# An antibody against an ArsR-family regulator

How does an antibody grip a surface that mixes opposite charges, polar groups and small hydrophobic side chains? That is the problem posed by this site on an ArsR-family DNA-binding transcriptional regulator from Actinomycetes, where helices meet loops. Polar groups that give up water on binding need new partners.

Target, possibly a single domain of the protein: MTDFDADSWAARFTLLSDPTRLRLVAEMHAHPGSTVAELAAAVGITENAASQSIRALRDQGWVRSEKAGRMVRYEVVGDAIVHRILHDIIGVGHIAPGHGHDHAHP

Starting antibody Fv: VH: EVKLLESGPGLVAPSESLSITCTISGFSLTDHSVSWIRQPPGKGLEWLGVIYKDGSTRFNSLFKSRLSITRDNSKSQVFLEMDSLQTDDTAMYYCAKTNDDGAMDYWGQGTSVTVSS VL: EIVMTQSPKFMSTSIGDRVNITCKATQNVLDQVTWYQQKPGQSPQALIFLASKRHTGVPARFTGSGSGTDFTLTINNVKSEDLADYFCLQNYQVPETFGSGTKLEIK

The two are predicted to dock like this:
Amino acid sequence: MTDFDADSWAARFTLLSDPTRLRLVAEMHAHPGSTVAELAAAVGITENAASQSIRALRDQGWVRSEKAGRMVRYEVVGDAIVHRILHDIIGVGHIAPGHGHDHAHP
Amino acid sequence: EVKLLESGPGLVAPSESLSITCTISGFSLTDHSVSWIRQPPGKGLEWLGVIYKDGSTRFNSLFKSRLSITRDNSKSQVFLEMDSLQTDDTAMYYCAKTNDDGAMDYWGQGTSVTVSS
Amino acid sequence: EIVMTQSPKFMSTSIGDRVNITCKATQNVLDQVTWYQQKPGQSPQALIFLASKRHTGVPARFTGSGSGTDFTLTINNVKSEDLADYFCLQNYQVPETFGSGTKLEIK
């Protein structure tokens, strides 16, 4: 595995060592397009704390943002590796029986 | 220059309602959050709630439905309402600007509220 | 709710001393801790935010450290104007919660 960057992945996984950040990611996975206010309320943290955690998660390639007018909406990045890791950890995939992953419904 | 000033009734009878106005200058309510805090005489600080820049509110669960926080952006005012006051609600009441990092970086001078019959 | 256990409750010190005030959170609050100073008869004023960043105009002799659950405010070279109550606040979870405070007196 000559292309494996352990330092980069260690930094990315360090962000997920906090249960609240995991819950934020899980919430964004279940409800793509959530706002900071919605995410903060869902996990029981302040909007300032949510904004800081989400910024860190975005900077390390876990989540992405999209501006919609004055609102910013968040979701898990479309990267196949990130998607596979999160799907296996969160386990929220099986809506369609034959294929068993969270891509069954848009 | 950032400033906050609380204006309240001073004296309130038990079981009555409290209304406090926070008048701000030097920032916009759509850019920064405003938090409410109280300090009973000779005691520590107690967080009551916040109105965020997007207009959403969060409250300390100890006060549940007794609290309401609203604002008028055009008048640069934030309002705290508290119902069913008792003598242990006697305190200094503060409003404070909360920055993007979650710190209450500017406080009003506070307004004293005494609940007594 | 997250309880912030602050110690000591009371400290008497001399000008020029170093003072440490600690806060322990019952849960991980990352770096979401702010330290406040309240001088007699005044409103609280922010000293340190994000556990270690000094607020504008705060002297360098005030420093903050820690992360997770253990936080410290250090006052180096204590001056007479440092007579005050000091409070920590966690702003990670709702409700936000203050420590019980430390009264610093100068001999």

Every structure and outcome here is computed, not measured. Numbering runs sequentially along each chain. Each trial makes swaps in the parent, the best design so far.

## The heavy-chain loops and nearby light-chain positions

Problem: What follows from heavy-chain R to N at position 58, with light-chain D to T at position 31?

Solution: The pair is predicted to destabilize the complex. In CDR-H2, R58 hydrogen-bonds to the backbone of target I45, while the shorter N58 holds no contact. Position 31 makes no lasting contact either way. The lost bond is a plausible cause, though neither swap is isolated.

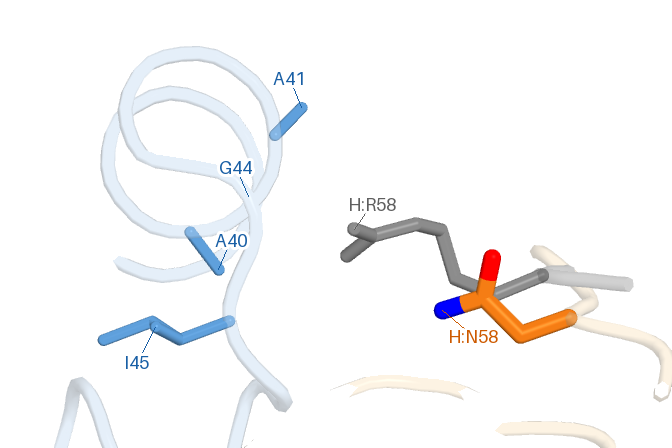
Heavy-chain R to N at position 58 near target A41 and I45, with the old side chain gray, the new orange and the target blue. Throughout, dashed lines are the polar contacts of just the one model drawn; the discussion ignores those that don't recur across predictions.

Problem: How does heavy-chain G to Q at position 102, in CDR-H3, fare?

Solution: Strong destabilization is predicted. G102 only grazes target N48, and the variant has no reliable placement. The loop may need glycine's small size or backbone freedom.

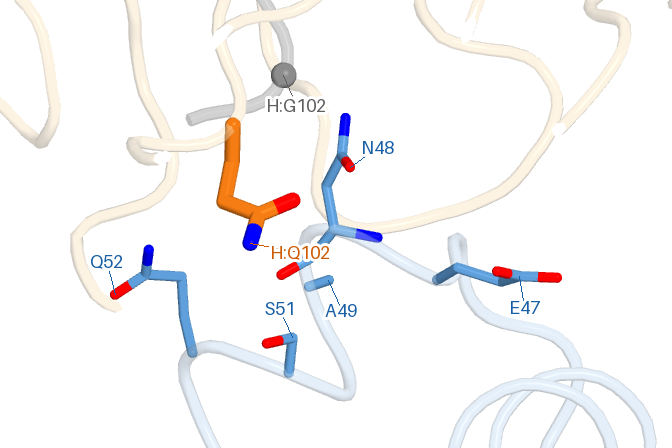
Heavy-chain G to Q at position 102, with target N48 and Q52.

Problem: What about heavy-chain D to H at position 54, with light-chain Y to D at position 92?

Solution: These swaps are predicted to destabilize the complex greatly, leaving its arrangement uncertain. Heavy-chain D54 sits near like-charged target E47. In CDR-L3, Y92 hydrogen-bonds to target D18, rests against T20 and A49, and pairs backbones with T46. Aspartate there might repel D18, but either swap could be responsible.

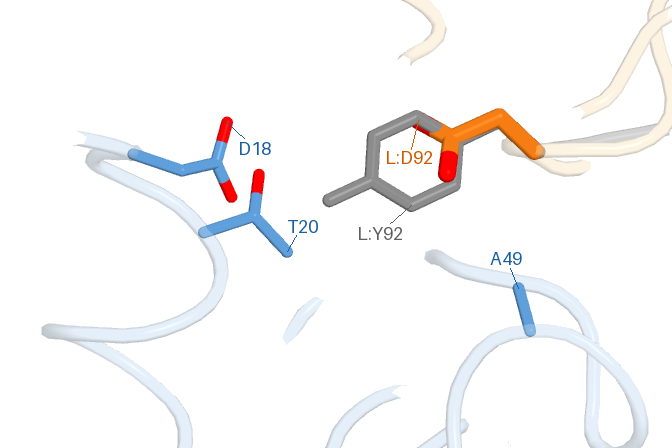
Light-chain Y to D at position 92, laid onto the parent's pose, with target D18, T20 and A49.

Problem: What does heavy-chain D to N at position 100 do?

Solution: It is predicted to destabilize the complex. Both residues hydrogen-bond through their backbone to target N48, so the contacts leave the loss unexplained.

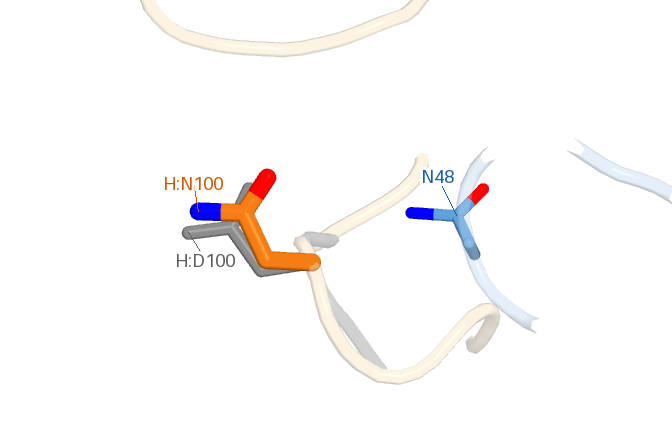
Heavy-chain D to N at position 100, with target N48.

Problem: What happens with heavy-chain Y to L at position 52, in CDR-H2?

Solution: A large loss of stability is predicted. Y52 lies against target E47 and hydrogen-bonds to its backbone. The leucine variant cannot be placed with confidence, so the cause stays unclear.

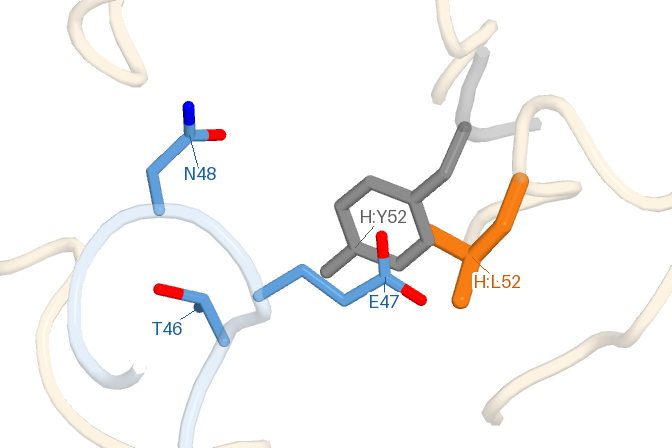
Heavy-chain Y to L at position 52, with target T46, E47 and N48.

Problem: How does heavy-chain G to D at position 102 compare with the parent?

Solution: This swap is predicted to destabilize the complex severely. Glycine's faint touch on target N48 gives way to an uncertain structure. Neutral and acidic replacements both fare badly, suggesting a constraint of space or loop shape.

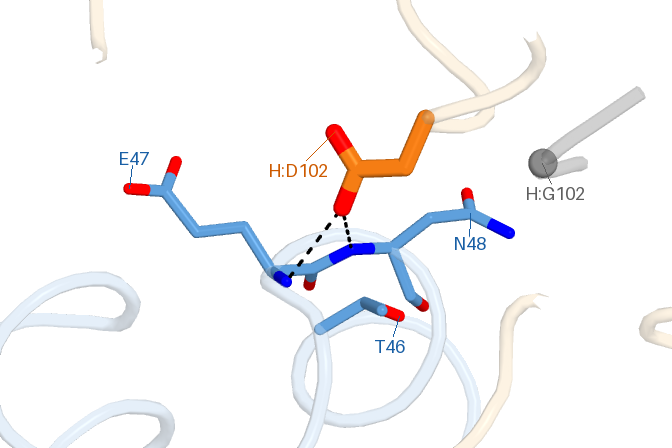
Heavy-chain G to D at position 102, with target T46, E47 and N48.

Problem: What comes of heavy-chain D to V at position 54?

Solution: The complex is predicted to be far less stable. Valine removes an acid near target E47, yet no dependable binding arrangement emerges. D54 may support its own loop, a role these contacts cannot show.

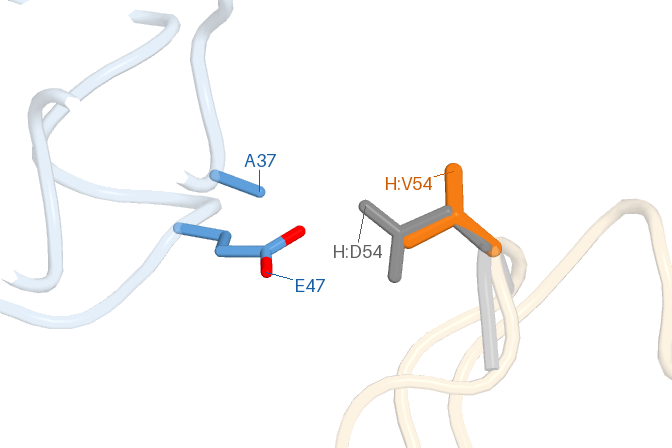
Heavy-chain D to V at position 54, with target A37 and E47.

Problem: Consider heavy-chain D to T at position 101, with light-chain V to F at position 94. What follows?

Solution: Together they are predicted to destabilize the complex sharply. Heavy-chain D101 hydrogen-bonds to target Q52, while light-chain V94 pairs backbones with G44 and leans on T46. The variant's placement is doubtful. A lost bond or an oversized ring could each contribute.

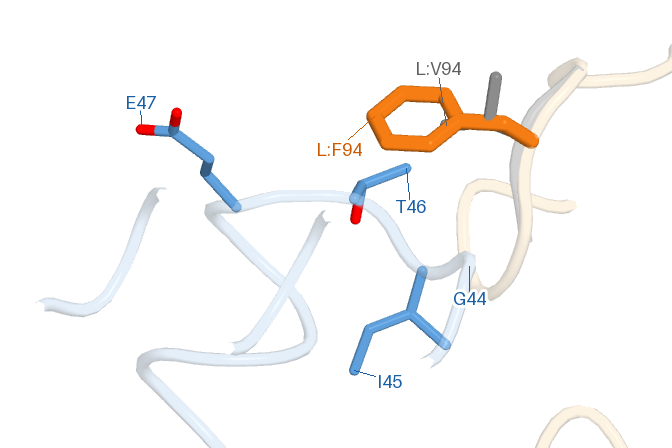
Light-chain V to F at position 94, laid onto the parent's pose, with target G44, I45 and T46.

Problem: What is the effect of heavy-chain N to D at position 99?

Solution: Predicted stability is about unchanged, and the parent stays. Both residues bond to target N48 through their backbone, which may explain why the added charge matters little.

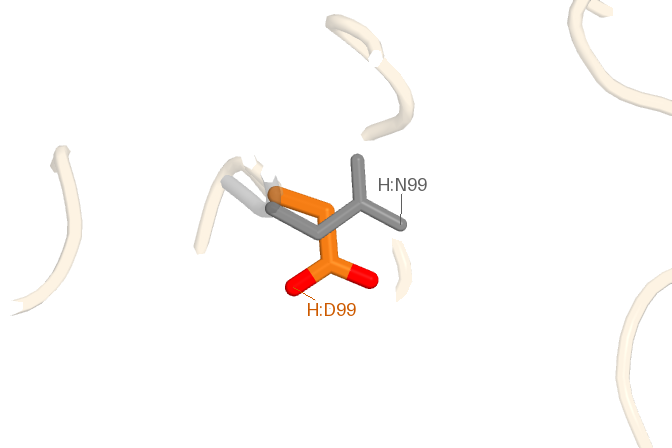
Heavy-chain N to D at position 99, with no target residue near enough to draw.

## The light chain around target D18 and R21

Problem: How does light-chain L to D at position 30, in CDR-L1, fare?

Solution: It is predicted to stabilize the complex, and the variant becomes the parent. L30 rests on target D18, whereas D30 forms a salt bridge with R21, which apparently outweighs sitting near like-charged D18. Light-chain N28 gains a hydrogen bond to D18, and heavy-chain R58 settles against A41. Meanwhile, heavy-chain D101 loses its bond to Q52, and light-chain Q32 leaves A49.

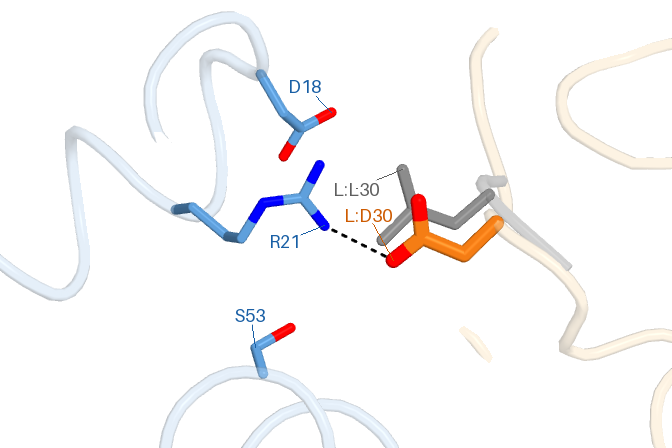
Light-chain L to D at position 30, with target D18 and R21.

Problem: What does light-chain Y to W at position 92 do?

Solution: The prediction is a large destabilization. Tryptophan keeps the packing on target T20 and A49 and the backbone bond with T46, but loses the hydrogen bond to D18. Heavy-chain R58 also leaves A41. A polar partner for D18 seems to matter more than a bigger ring.

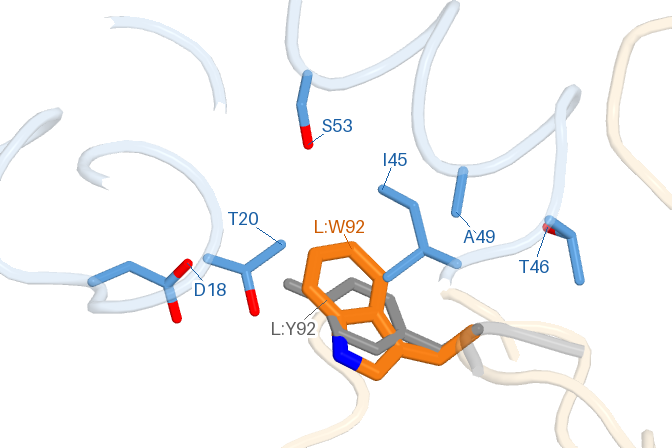
Light-chain Y to W at position 92, with target D18, T20 and A49.

Problem: What about light-chain L to I at position 50, with light-chain Y to R at position 92?

Solution: The pair is predicted to stabilize the complex, and both swaps carry forward. In CDR-L2, L50 brushes target Q52, while I50 has no persistent contact. R92 preserves tyrosine's packing and backbone bond and forms a salt bridge with target D18, despite nearing like-charged R21. That bridge is the likelier explanation, but neither swap is tried alone.

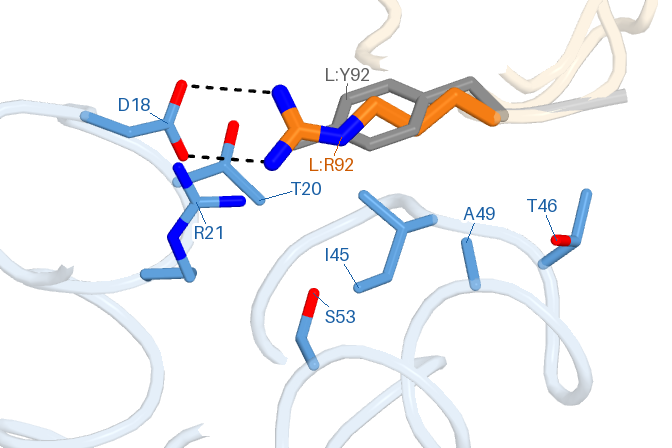
Light-chain Y to R at position 92, with target D18, T20, R21 and A49.

## Around target I45 and E47

Problem: What happens with heavy-chain Y to N at position 52?

Solution: The computed stability hardly moves, so tyrosine stays. In this parent's model, Y52 simply lies against target E47. Asparagine does likewise and adds a hydrogen bond, perhaps only repaying the cost of shedding water.

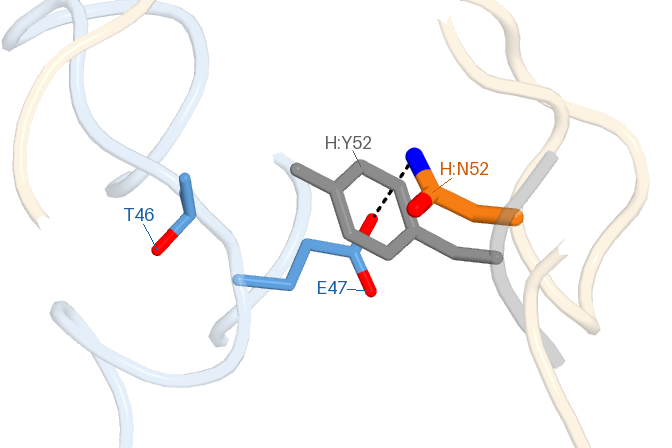
Heavy-chain Y to N at position 52, with target T46 and E47.

Problem: What comes of light-chain Q to F at position 93, in CDR-L3?

Solution: Phenylalanine is predicted to stabilize the complex and joins the parent. Q93 only skims target G44, I45 and T46, while F93 nestles against T20 and I45. Covering their nonpolar surfaces probably supplies the gain.

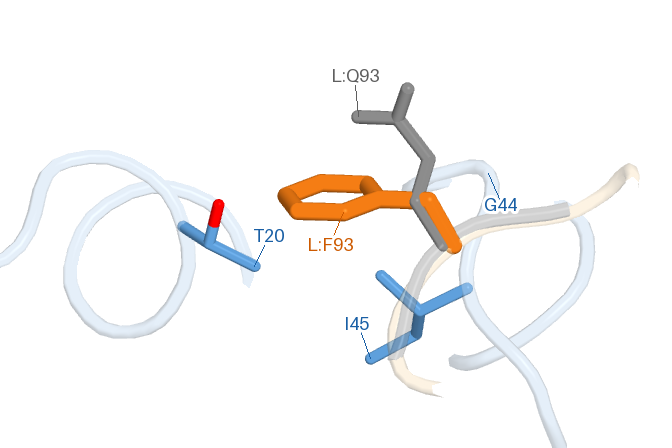
Light-chain Q to F at position 93, with target T20, G44 and I45.

Problem: How does heavy-chain Y to M at position 52 fare with light-chain F to N at position 93?

Solution: The combination is predicted to destabilize the complex. Heavy-chain M52 still touches target E47, but the bonds to E47 from heavy-chain Y52 and S56 disappear. Light-chain N93 gives up the packing on T20 and I45, merely skimming the loop. That fits the previous trial, though the blame cannot be divided.

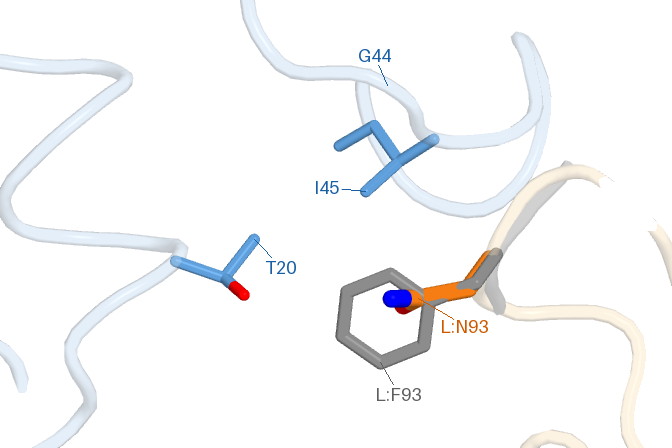
Light-chain F to N at position 93, with target T20, G44 and I45.

Problem: What does heavy-chain Y to V at position 52 do?

Solution: Predicted stability stays roughly level, and the parent is kept. Valine touches target E47 without tyrosine's bond to its backbone. Heavy-chain S56 loses its bond to E47, and R58 leaves A41. These contacts appear dispensable here, and leucine's result on the earlier parent remains unexplained.

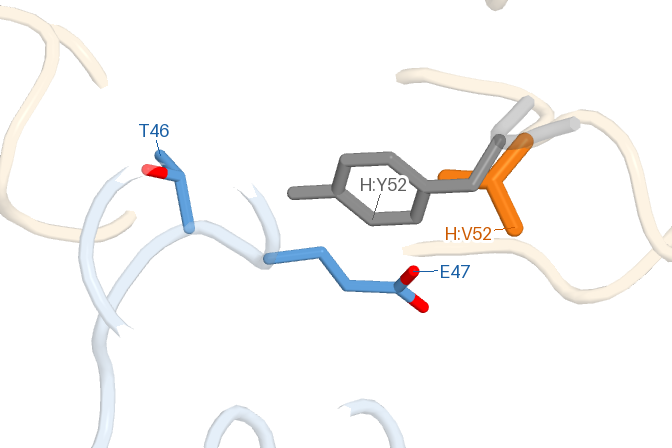
Heavy-chain Y to V at position 52, with target T46 and E47.

## What this target wants

The best design carries light-chain D30, I50, R92 and F93. Its modelled interface is confident, and its complex is predicted to be far more stable than the starting one.

Final design: VH: EVKLLESGPGLVAPSESLSITCTISGFSLTDHSVSWIRQPPGKGLEWLGVIYKDGSTRFNSLFKSRLSITRDNSKSQVFLEMDSLQTDDTAMYYCAKTNDDGAMDYWGQGTSVTVSS VL: EIVMTQSPKFMSTSIGDRVNITCKATQNVDDQVTWYQQKPGQSPQALIFIASKRHTGVPARFTGSGSGTDFTLTINNVKSEDLADYFCLQNRFVPETFGSGTKLEIK

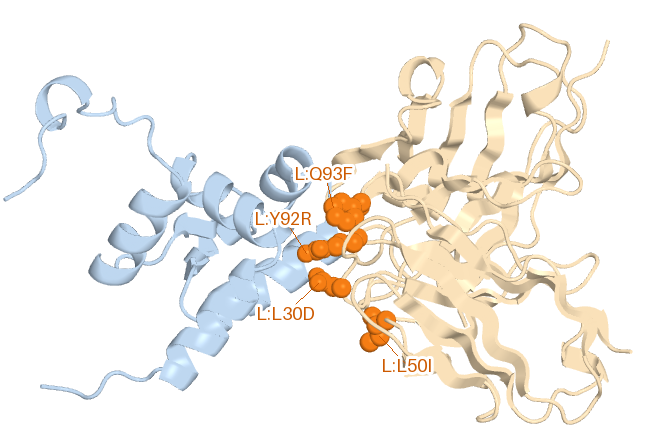
The final complex, with the target pale blue, the binder pale orange and changed side chains as orange spheres.

The predictions favor matching the target's neighbouring charges from the light chain: an acid at position 30 for R21, and a long basic side chain at 92 for D18, though the latter is tested only alongside I50. They also favor an aromatic ring at light-chain 93 over target T20 and I45. Backbone bonds from light-chain 91, 92 and 94 hold the target's G44 to T46 loop.

On the heavy chain, the predictions favor keeping D54, D100 and G102, and more tentatively R58. Position 52 packs on target E47 and accepts tyrosine, asparagine or valine in the later parents. They argue against leucine there, at least in the starting design, against glutamine or aspartate at heavy-chain 102, and against a light-chain residue 92 that offers target D18 no polar partner.